The target is a type II toxin-antitoxin system VapC family toxin from Caldicellulosiruptor.

Target sequence: MRKNNKKILKLIDANVILRFLLNDIAELNQIAKEIIKNNEVLILNEVVAEIVYVLEKVYKVERKNICNTLIKLFNHPNIFVQDLEMLTEAFKFYADKSIDFVDAILVAQNKCKGYTVYTFDKKLEKHLHS

Starting antibody Fv, with heavy (HC) and light (LC) chains each numbered sequentially: VH: QVQLVQSGAEVKKPGSSVKVSCKSSGGDSDGPNISWVRQAPGQGLDWMGGILTKLNNAAYAQKFQGRVTISADIFSNTAYMELNSLTSEDTAVYFCARMRGYDGNYYFDVWGQGTTVTVSS VL: QSALTQPPAVSGTPGQRVTISCSGSDSKYGNVDINWYQQFPGTAPKLLIYSNNKRPSVVPDRFSGSKSGTSASLAISGLQSEDEAEYYCAAGPGFPEETVFGGGTQLTVL

Co-folded model of the target and the binder:
């Protein structure tokens, strides 16, 4: 938060971020750039997960490239996330492991915040601290 | 406004590789998404692949899978296409082009001047 | 060979209206827009029509495109000698899928 002024963060959906990253539709890309340039925007964890899903499953982007791109995006001065430390940890597990991104968030919450995670998924259990 | 300038003509021996560059200038600071299209003498246009430059993600036509590598350097606004294991059938003009569009409608609105690659023994 | 079939050649005289057809061999192209490119000898292709019927501002309005199902057509009205070129239709379903070009049509102006 900037000093001296009360800031009201605006929410941004996955499609606006995707148009900004893909740079494929000139009109929508320009609108997305203007939104990010002129506003302080919050990307919710569930929106981050949707962006990851679309990039991986629709556009076939490699996991490491998704991670590098989104970490770079989250360092933009007008872009805010709910928990940058947690998301950064989730990306490490997502890039290097055979678990999906939502499961990587659970692992990151366990490691970063100490949450107990209950699951029937044995692949997920392998990454959790007791 | 946006211009694509390609590297110069090349003469190669069979079995070697070629790397063609495509530099964009004249407007967009983000660097455009780039496709590579080749045209053998007297033949039509043949899509080789493309790259989403911000995402550093390339895709290739099945015909070229395993022999072509497409990459980009966002700092220099330059895309590259490298084709390996050349044969005389790879003699062609190689074009880069800016990709635009979405869902069921990708098109190429700006083209480089072309790079002639000749493969002869 | 190409999934998009074009006649190899068409001809016309100055002032005539000519059309160039582009037919898909597979029903999957019914939902994919068709683009058209013009190419003069020794030069790069140039975008002529995109999204079936849209024209870049620099392209004269005597060029028009249409599509019905898997069949598309490029029309050139008021034919001029400078229209003599190769014309390609293309289907670009979207990244990461392959763009397909038609075999090309040589337009001769008599």
């Amino acid at each position: 938060m900037r000093k001296n002024n009360k800031k009201i963060l605006k929410l941004i959906d996955a499609n606006v971020i995707l148009r900004f990253l893909l740079n494929d539709i000139a009109e929508l890309n320009q609108i997305a750039k203007e939104i990010i340039k002129n506003n302080e925007v919050l990307i919710l964890n569930e929106v981050v997960a949707e962006i990851v899903y679309v990039l991986e499953k629709v556009y076939k982007v490699e996991r490491k490239n998704i991670c590098n791109t989104l970490i770079k995006l989250f360092n933009h001065p007008n872009i805010f996330v709910q928990d940058l430390e947690m998301l950064t940890e989730a990306f490490k597990f997502y890039a290097d492991k055979s678990i999906d991104f939502v499961d990587a968030i659970l692992v990151a919450q366990n490691k970063c915040k100490g949450y107990t995670v209950y699951t029937f998924d044995k692949k997920l259990e392998k990454h959790l601290h007791s | 406004q946006v211009q694509l300038v390609q590297s110069g003509a090349e003469v190669k021996k069979p079995g070697s590789s070629v790397k063609v560059s495509c530099k964009s200038s004249g407007g967009d600071s983000d660097g455009p998404n780039i496709s590579w299209v080749r045209q053998a003498p007297g033949q039509g246009l043949d899509w080789m692949g493309g790259i989403l430059t911000k995402l550093n993600n390339a895709a290739y036509a099945q015909k070229f899978q395993g022999r072509v590598t497409i990459s980009a350097d966002i700092f220099s606004n330059t895309a590259y296409m490298e084709l390996n294991s050349l044969t005389s059938e790879d003699t062609a003009v190689y074009f880069c082009a800016r990709m635009r569009g979405y869902d069921g409608n990708y098109y190429f609105d700006v083209w480089g001047q072309g790079t002639t690659v000749t493969v002869s023994s | 060979q190409s999934a998009l079939t074009q006649p190899p050649a068409v001809s016309g005289t100055p002032g005539q209206r000519v059309t160039i057809s582009c037919s898909g061999s597979d029903s999957k192209y019914g939902n994919v827009d068709i683009n058209w490119y013009q190419q003069f000898p020794g030069t790069a292709p140039k975008l002529l029509i995109y999204s079936n019927n849209k024209r870049p501002s620099v392209v004269p309005d005597r060029f028009s495109g249409s599509k019905s199902g898997t069949s598309a057509s490029l029309a050139i009205s008021g034919l001029q000698s400078e229209d003599e070129a190769e014309y390609y239709c293309a289907a670009g379903p979207g990244f990461p899928e392959e763009t397909v070009f038609g075999g090309g049509t040589q337009l001769t102006v008599l």

Nothing here was measured: every structure and every effect on binding is a model's prediction.

The first design makes two HC swaps, L to F at position 55 and G to A at position 101. This variant's predicted affinity for the target decreases. At the start, HC L55 in CDR-H2 rests against target L22, L55 and T69, while HC G101 in CDR-H3 shares a backbone-to-backbone hydrogen bond with target D24. The variant has no reliable bound structure, and this result alone cannot tell us which swap is responsible. Neither is kept.

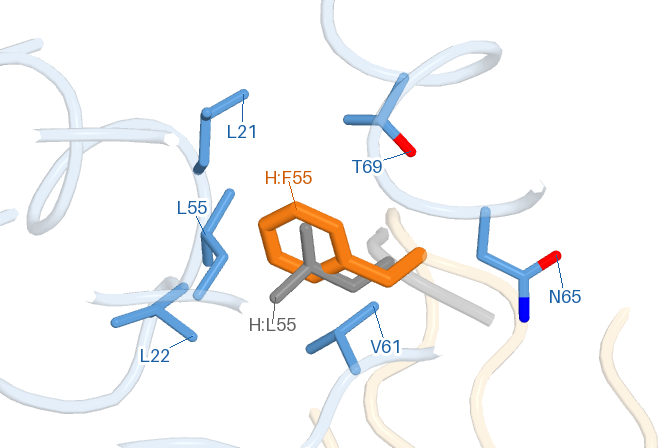
L to F at HC position 55, with the old side chain in gray, the new one in orange, and target L21, L22, L55, V61, N65 and T69 in blue. Dashes in these pictures mark polar contacts in a single prediction; some don't hold up in repeat predictions, and the text doesn't count them.

The second design pairs N to K at HC position 33 with R to E at HC position 100. The model classes this mutant as affinity-reducing. HC N33 in CDR-H1 hydrogen-bonds to the backbone of target L22 and N23, and HC R100 in CDR-H3 lies against target A26. One swap adds a charge and the other reverses one, but their effects cannot be separated here, and the new contacts are uncertain. The starting sequence remains the best design so far.

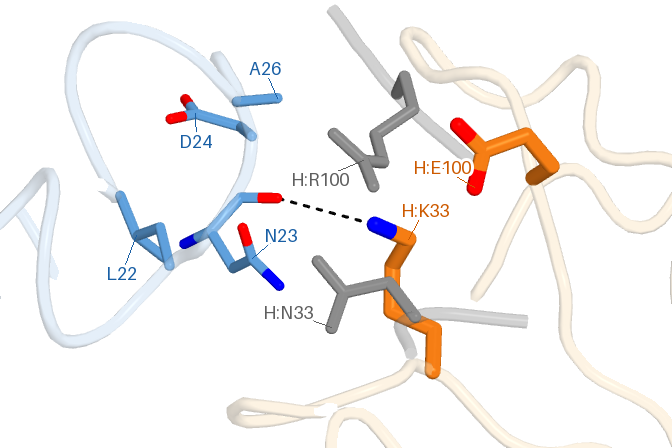
N to K at HC position 33 and R to E at HC position 100, with target L22, N23, D24 and A26.

The third design swaps G to Y at HC position 101. With this swap, predicted binding is essentially unaffected. The backbone hydrogen bond to target D24 survives, and the new ring settles against target D24 and I25. Elsewhere, HC D28 loses its salt bridge to target K33, and HC Y102 loses contact with target I25. The gains and losses may cancel, and the swap is not kept.

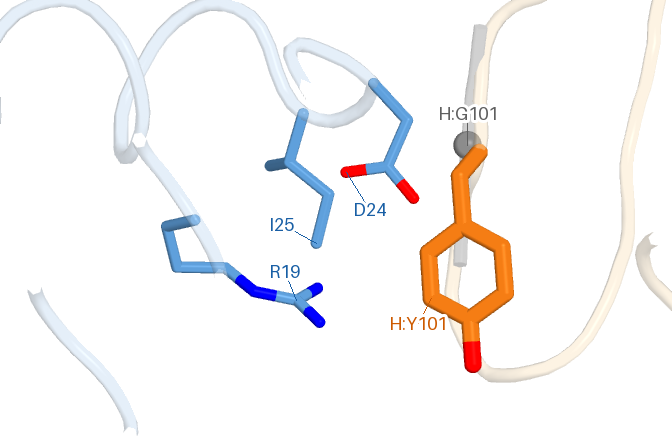
G to Y at HC position 101, with target R19, D24 and I25.

The fourth design swaps D to Y at HC position 30, in CDR-H1. Honestly, this mutant looks like a step backward in the prediction. HC D30 forms a salt bridge with target K33, which a neutral tyrosine cannot replace. Either the lost charge or the added bulk could be the cause, since the model cannot place the variant reliably. The aspartate stays.

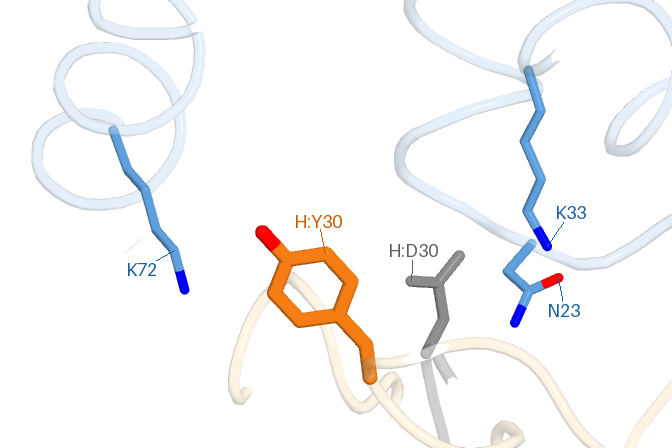
D to Y at HC position 30, with target N23, K33 and K72.

The fifth design swaps L to A at HC position 52, in CDR-H2. Its computed affinity for the target drops. HC L52 only grazes target L22 and Y59, and the alanine variant gives no trustworthy structure, so the contacts do not explain the loss. The leucine, which stays, may support the shape of its loop.

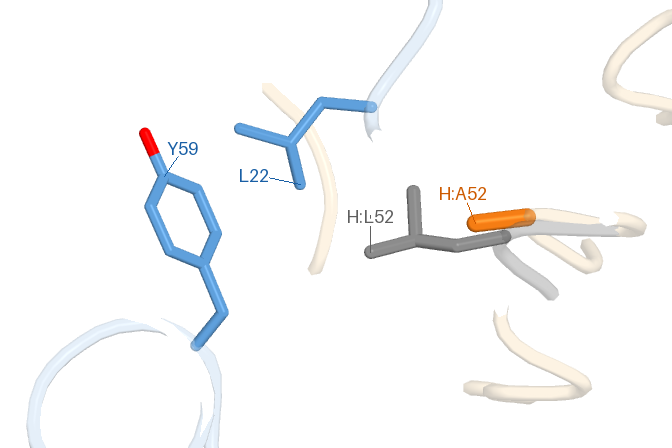
L to A at HC position 52, with target L22 and Y59.

The sixth design swaps R to G at HC position 100. The prediction puts this mutant in the affinity-neutral class. The arginine's contact with target A26 disappears, and the glycine only brushes target D24. Removing the whole side chain at no clear cost suggests that it contributes little. The swap is not carried forward.

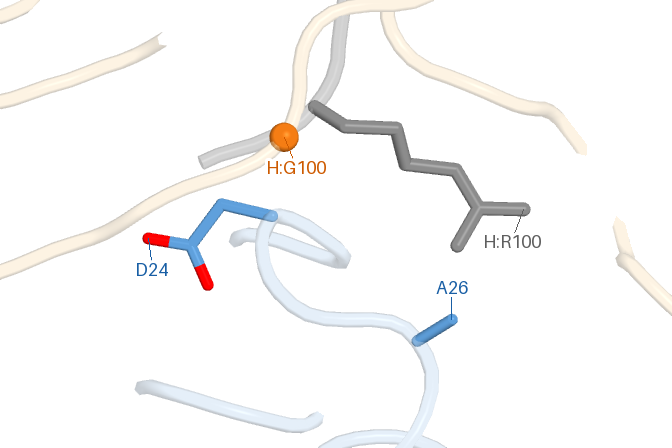
R to G at HC position 100, with target D24 and A26.

The seventh design combines N to G at HC position 33 with L to F at HC position 55. Under these swaps, modelled binding is worse. Glycine has no amide side chain to bond with the backbone of target L22 and N23, and phenylalanine brings a larger group to the patch around target L22, L55 and T69. The bound arrangement is uncertain, so either or both could matter. Both are dropped.

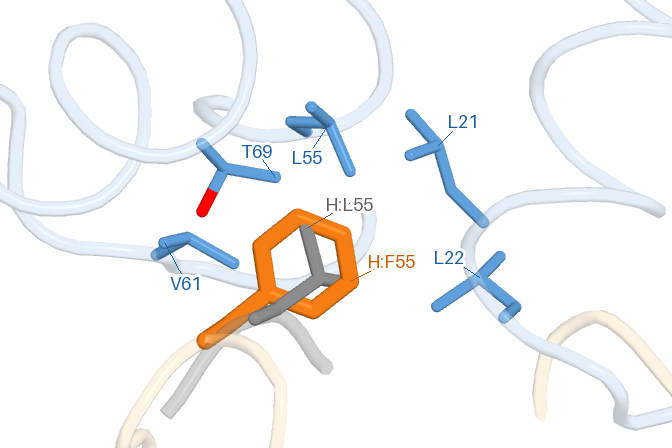
L to F at HC position 55, with target L21, L22, L55, V61 and T69.

The eighth design makes the swap of L to F at HC position 55 alone. Frankly, the modelled mutant looks like a setback. No dependable structure emerges, but a reasonable inference is that target L22, L55 and T69 fit a branched leucine better than a broad, rigid ring. Being hydrophobic is not enough when the shape differs. This swap could account for the first and seventh results, though it does not clear its partners there. The leucine stays.

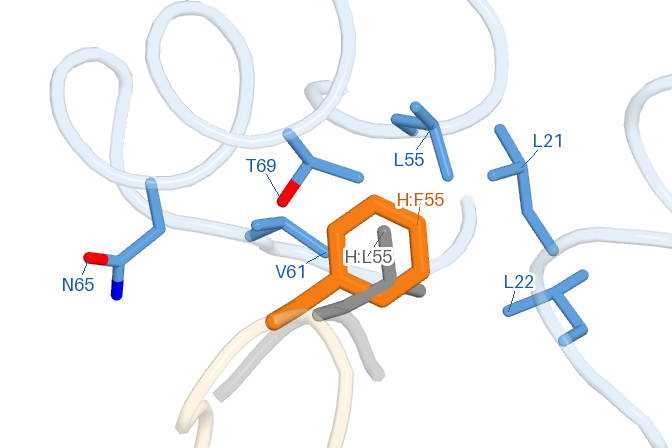
L to F at HC position 55, with target L21, L22, L55, V61, N65 and T69.

The ninth design swaps K to V at HC position 54, in CDR-H2. The variant's predicted affinity decreases. HC K54 hydrogen-bonds to the backbone of target F20 and leans on target L21. Valine's placement is unresolved, but it is short and branches close to the backbone, so it may fail to reach the target or may strain the loop. It is not kept.

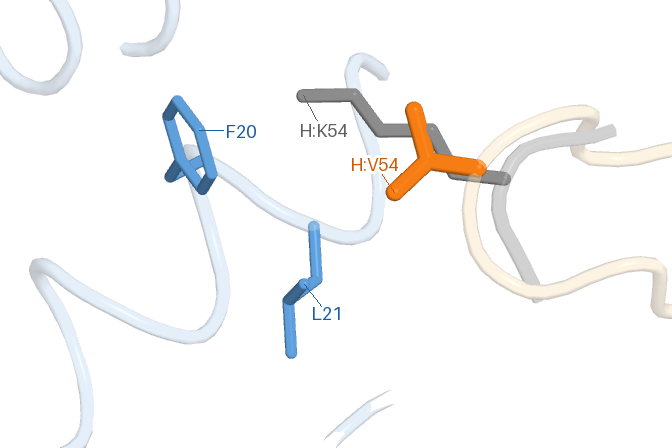
K to V at HC position 54, with target F20 and L21.

The tenth design makes the swap of N to K at HC position 33 alone. The model classes it as affinity-reducing. Asparagine's short amide can both donate and accept hydrogen bonds, which suits the backbone of target L22 and N23. Lysine is longer, charged and only a donor, so it probably cannot match that geometry, although there is no reliable structure to check. This swap could be enough to explain the second result, and the asparagine stays.

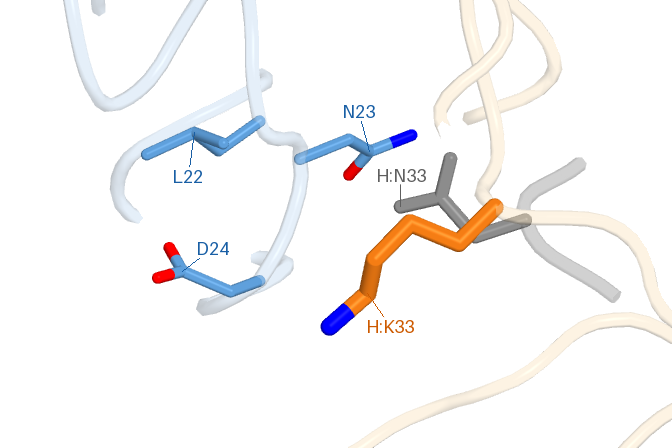
N to K at HC position 33, with target L22, N23 and D24.

The eleventh design swaps K to F at HC position 54. Under this swap, computed binding is about the same. Phenylalanine gives up the hydrogen bond to target F20 but still lies against target L21. Read alongside the valine result, this suggests that reaching target L21 matters more than the charge or the hydrogen bond. The starting sequence is still the best design so far.

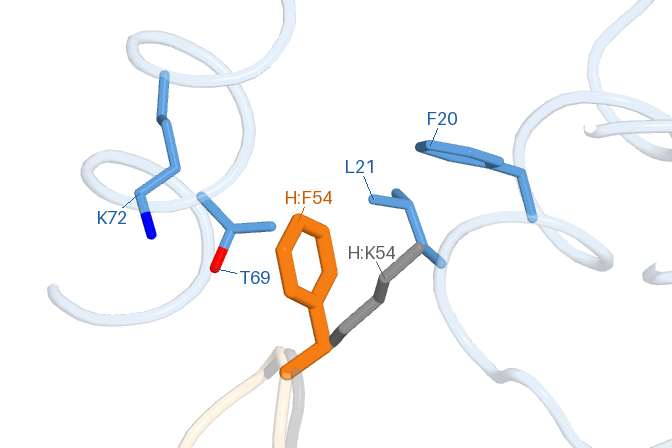
K to F at HC position 54, with target F20, L21, T69 and K72.

The twelfth design swaps F to W at LC position 95, in CDR-L3. Honestly, this mutant looks like a large improvement in predicted binding. LC F95 only skims target Y59, whereas tryptophan packs against it. The larger indole probably closes a gap and buries more aromatic surface. This becomes the best design so far.

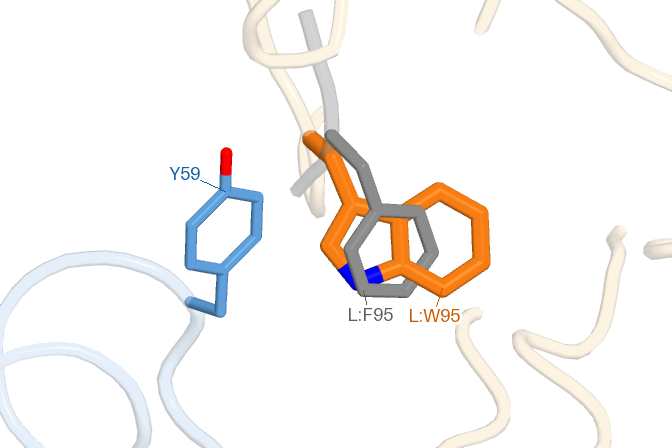
F to W at LC position 95, with target Y59.

The thirteenth design adds Y to W at HC position 106, in CDR-H3. The variant's expected affinity is maintained. HC Y106 hydrogen-bonds to target D24 in the starting complex, but in the best design so far it makes only a glancing contact with target Y59. Tryptophan rests against target D24, while HC Y102 loses its contact with target I25. This may be an even trade, and the tyrosine stays.

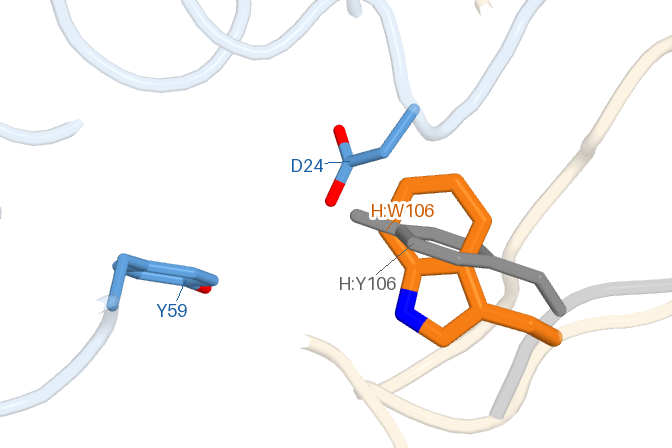
Y to W at HC position 106, with target D24 and Y59.

The fourteenth design pairs P to Q at HC position 32 with G to A at HC position 101. The model classes this mutant as affinity-enhancing. In CDR-H1, glutamine makes only slight contact with target N23, as proline does. HC A101 keeps the backbone bond to target D24 and adds packing against it, although HC Y102 loses contact with target I25. It is tempting to credit the alanine, but tyrosine here also touches target D24 without a gain, and both swaps could alter loop flexibility. Neither is tested alone, so they share the credit and join LC W95 in the best design so far.

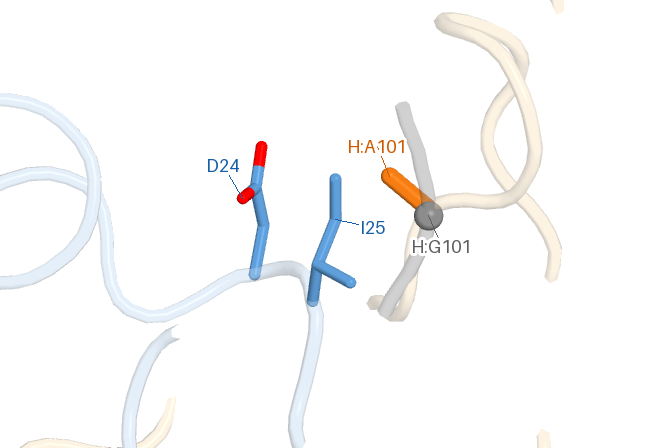
G to A at HC position 101, with target D24 and I25.

The fifteenth design swaps N to Q at HC position 57, in CDR-H2. Under this swap, predicted binding is far better. HC N57 hydrogen-bonds to the backbone of target Y59 and touches target V61. Glutamine, one methylene longer, lies against target V61 and E62 and hydrogen-bonds to the target's E62 backbone and to target N65. Meanwhile, LC W95 gains a hydrogen bond to the backbone of target Y59. The extra reach seems to give the amide new partners while the tryptophan takes over its old one. The swap is carried forward.

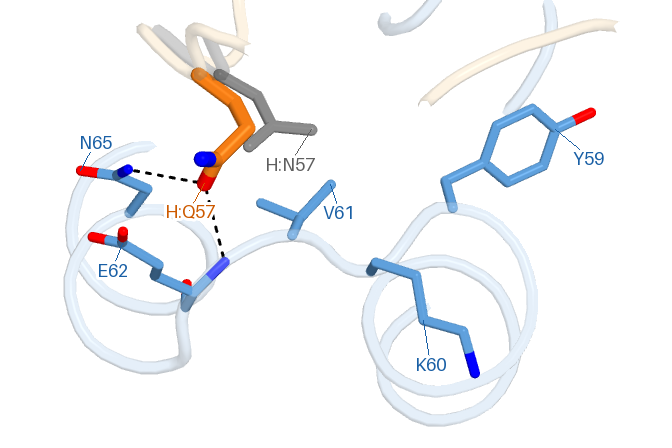
N to Q at HC position 57, with target Y59, K60, V61, E62 and N65.

The sixteenth design swaps G to S at HC position 31, in CDR-H1. Honestly, the prediction makes this mutant look like a wash. Both residues bond to target N23 through their own backbone, so the hydroxyl adds no evident contact. HC K54 loses its hydrogen bond to target F20, again suggesting that this bond is dispensable. The glycine stays.

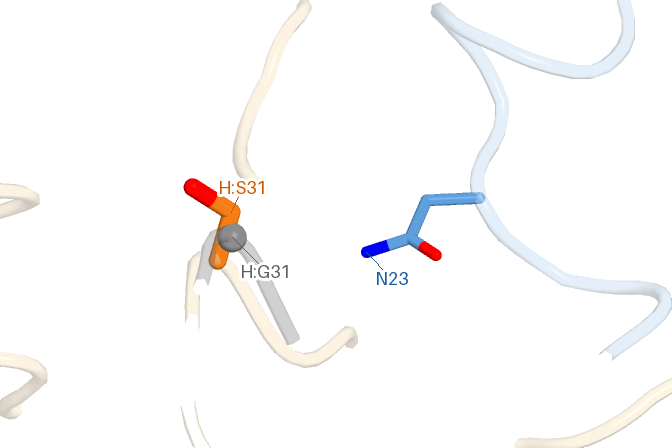
G to S at HC position 31, with target N23.

The best design overall is the fifteenth, which has a confidently modelled interface and is predicted to bind far better than the start. It carries F to W at LC position 95 and three HC swaps: P to Q at position 32, N to Q at position 57 and G to A at position 101.

Final sequence: VH: QVQLVQSGAEVKKPGSSVKVSCKSSGGDSDGQNISWVRQAPGQGLDWMGGILTKLNQAAYAQKFQGRVTISADIFSNTAYMELNSLTSEDTAVYFCARMRAYDGNYYFDVWGQGTTVTVSS VL: QSALTQPPAVSGTPGQRVTISCSGSDSKYGNVDINWYQQFPGTAPKLLIYSNNKRPSVVPDRFSGSKSGTSASLAISGLQSEDEAEYYCAAGPGWPEETVFGGGTQLTVL

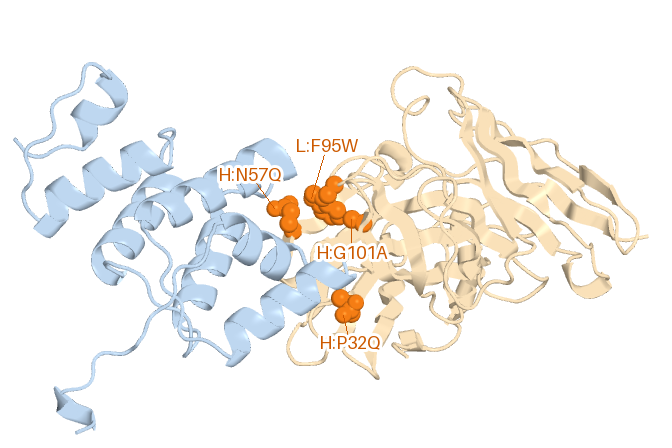
The whole final complex, with the target in pale blue, the binder in pale orange, and the side chains that differ from the start as orange spheres.

Against this target, the predictions most favor slightly longer reach with similar chemistry toward the stretch from target Y59 to N65. That means tryptophan at LC position 95, to pack against target Y59 and bond to its backbone, and glutamine at HC position 57, to reach target E62 and N65.

Around target L21 to D24, they favor a short amide at HC position 33, leucine at HC position 55, and a side chain at HC position 54 long enough to meet target L21, such as lysine or phenylalanine. HC Q32 and A101 are favored as a pair, with the backbone bond to target D24 intact. HC L52 and D30 are also worth keeping, though the reasons are less clear: the leucine makes little contact, and in the final complex the aspartate bonds to target N23 through its backbone and no longer pairs with target K33.

On the HC, the predictions argue against tyrosine at position 30, lysine at 33, alanine at 52, valine at 54 and phenylalanine at 55. Larger aromatic side chains at HC positions 101 and 106 bring no predicted gain, perhaps because their new contacts come at the expense of others.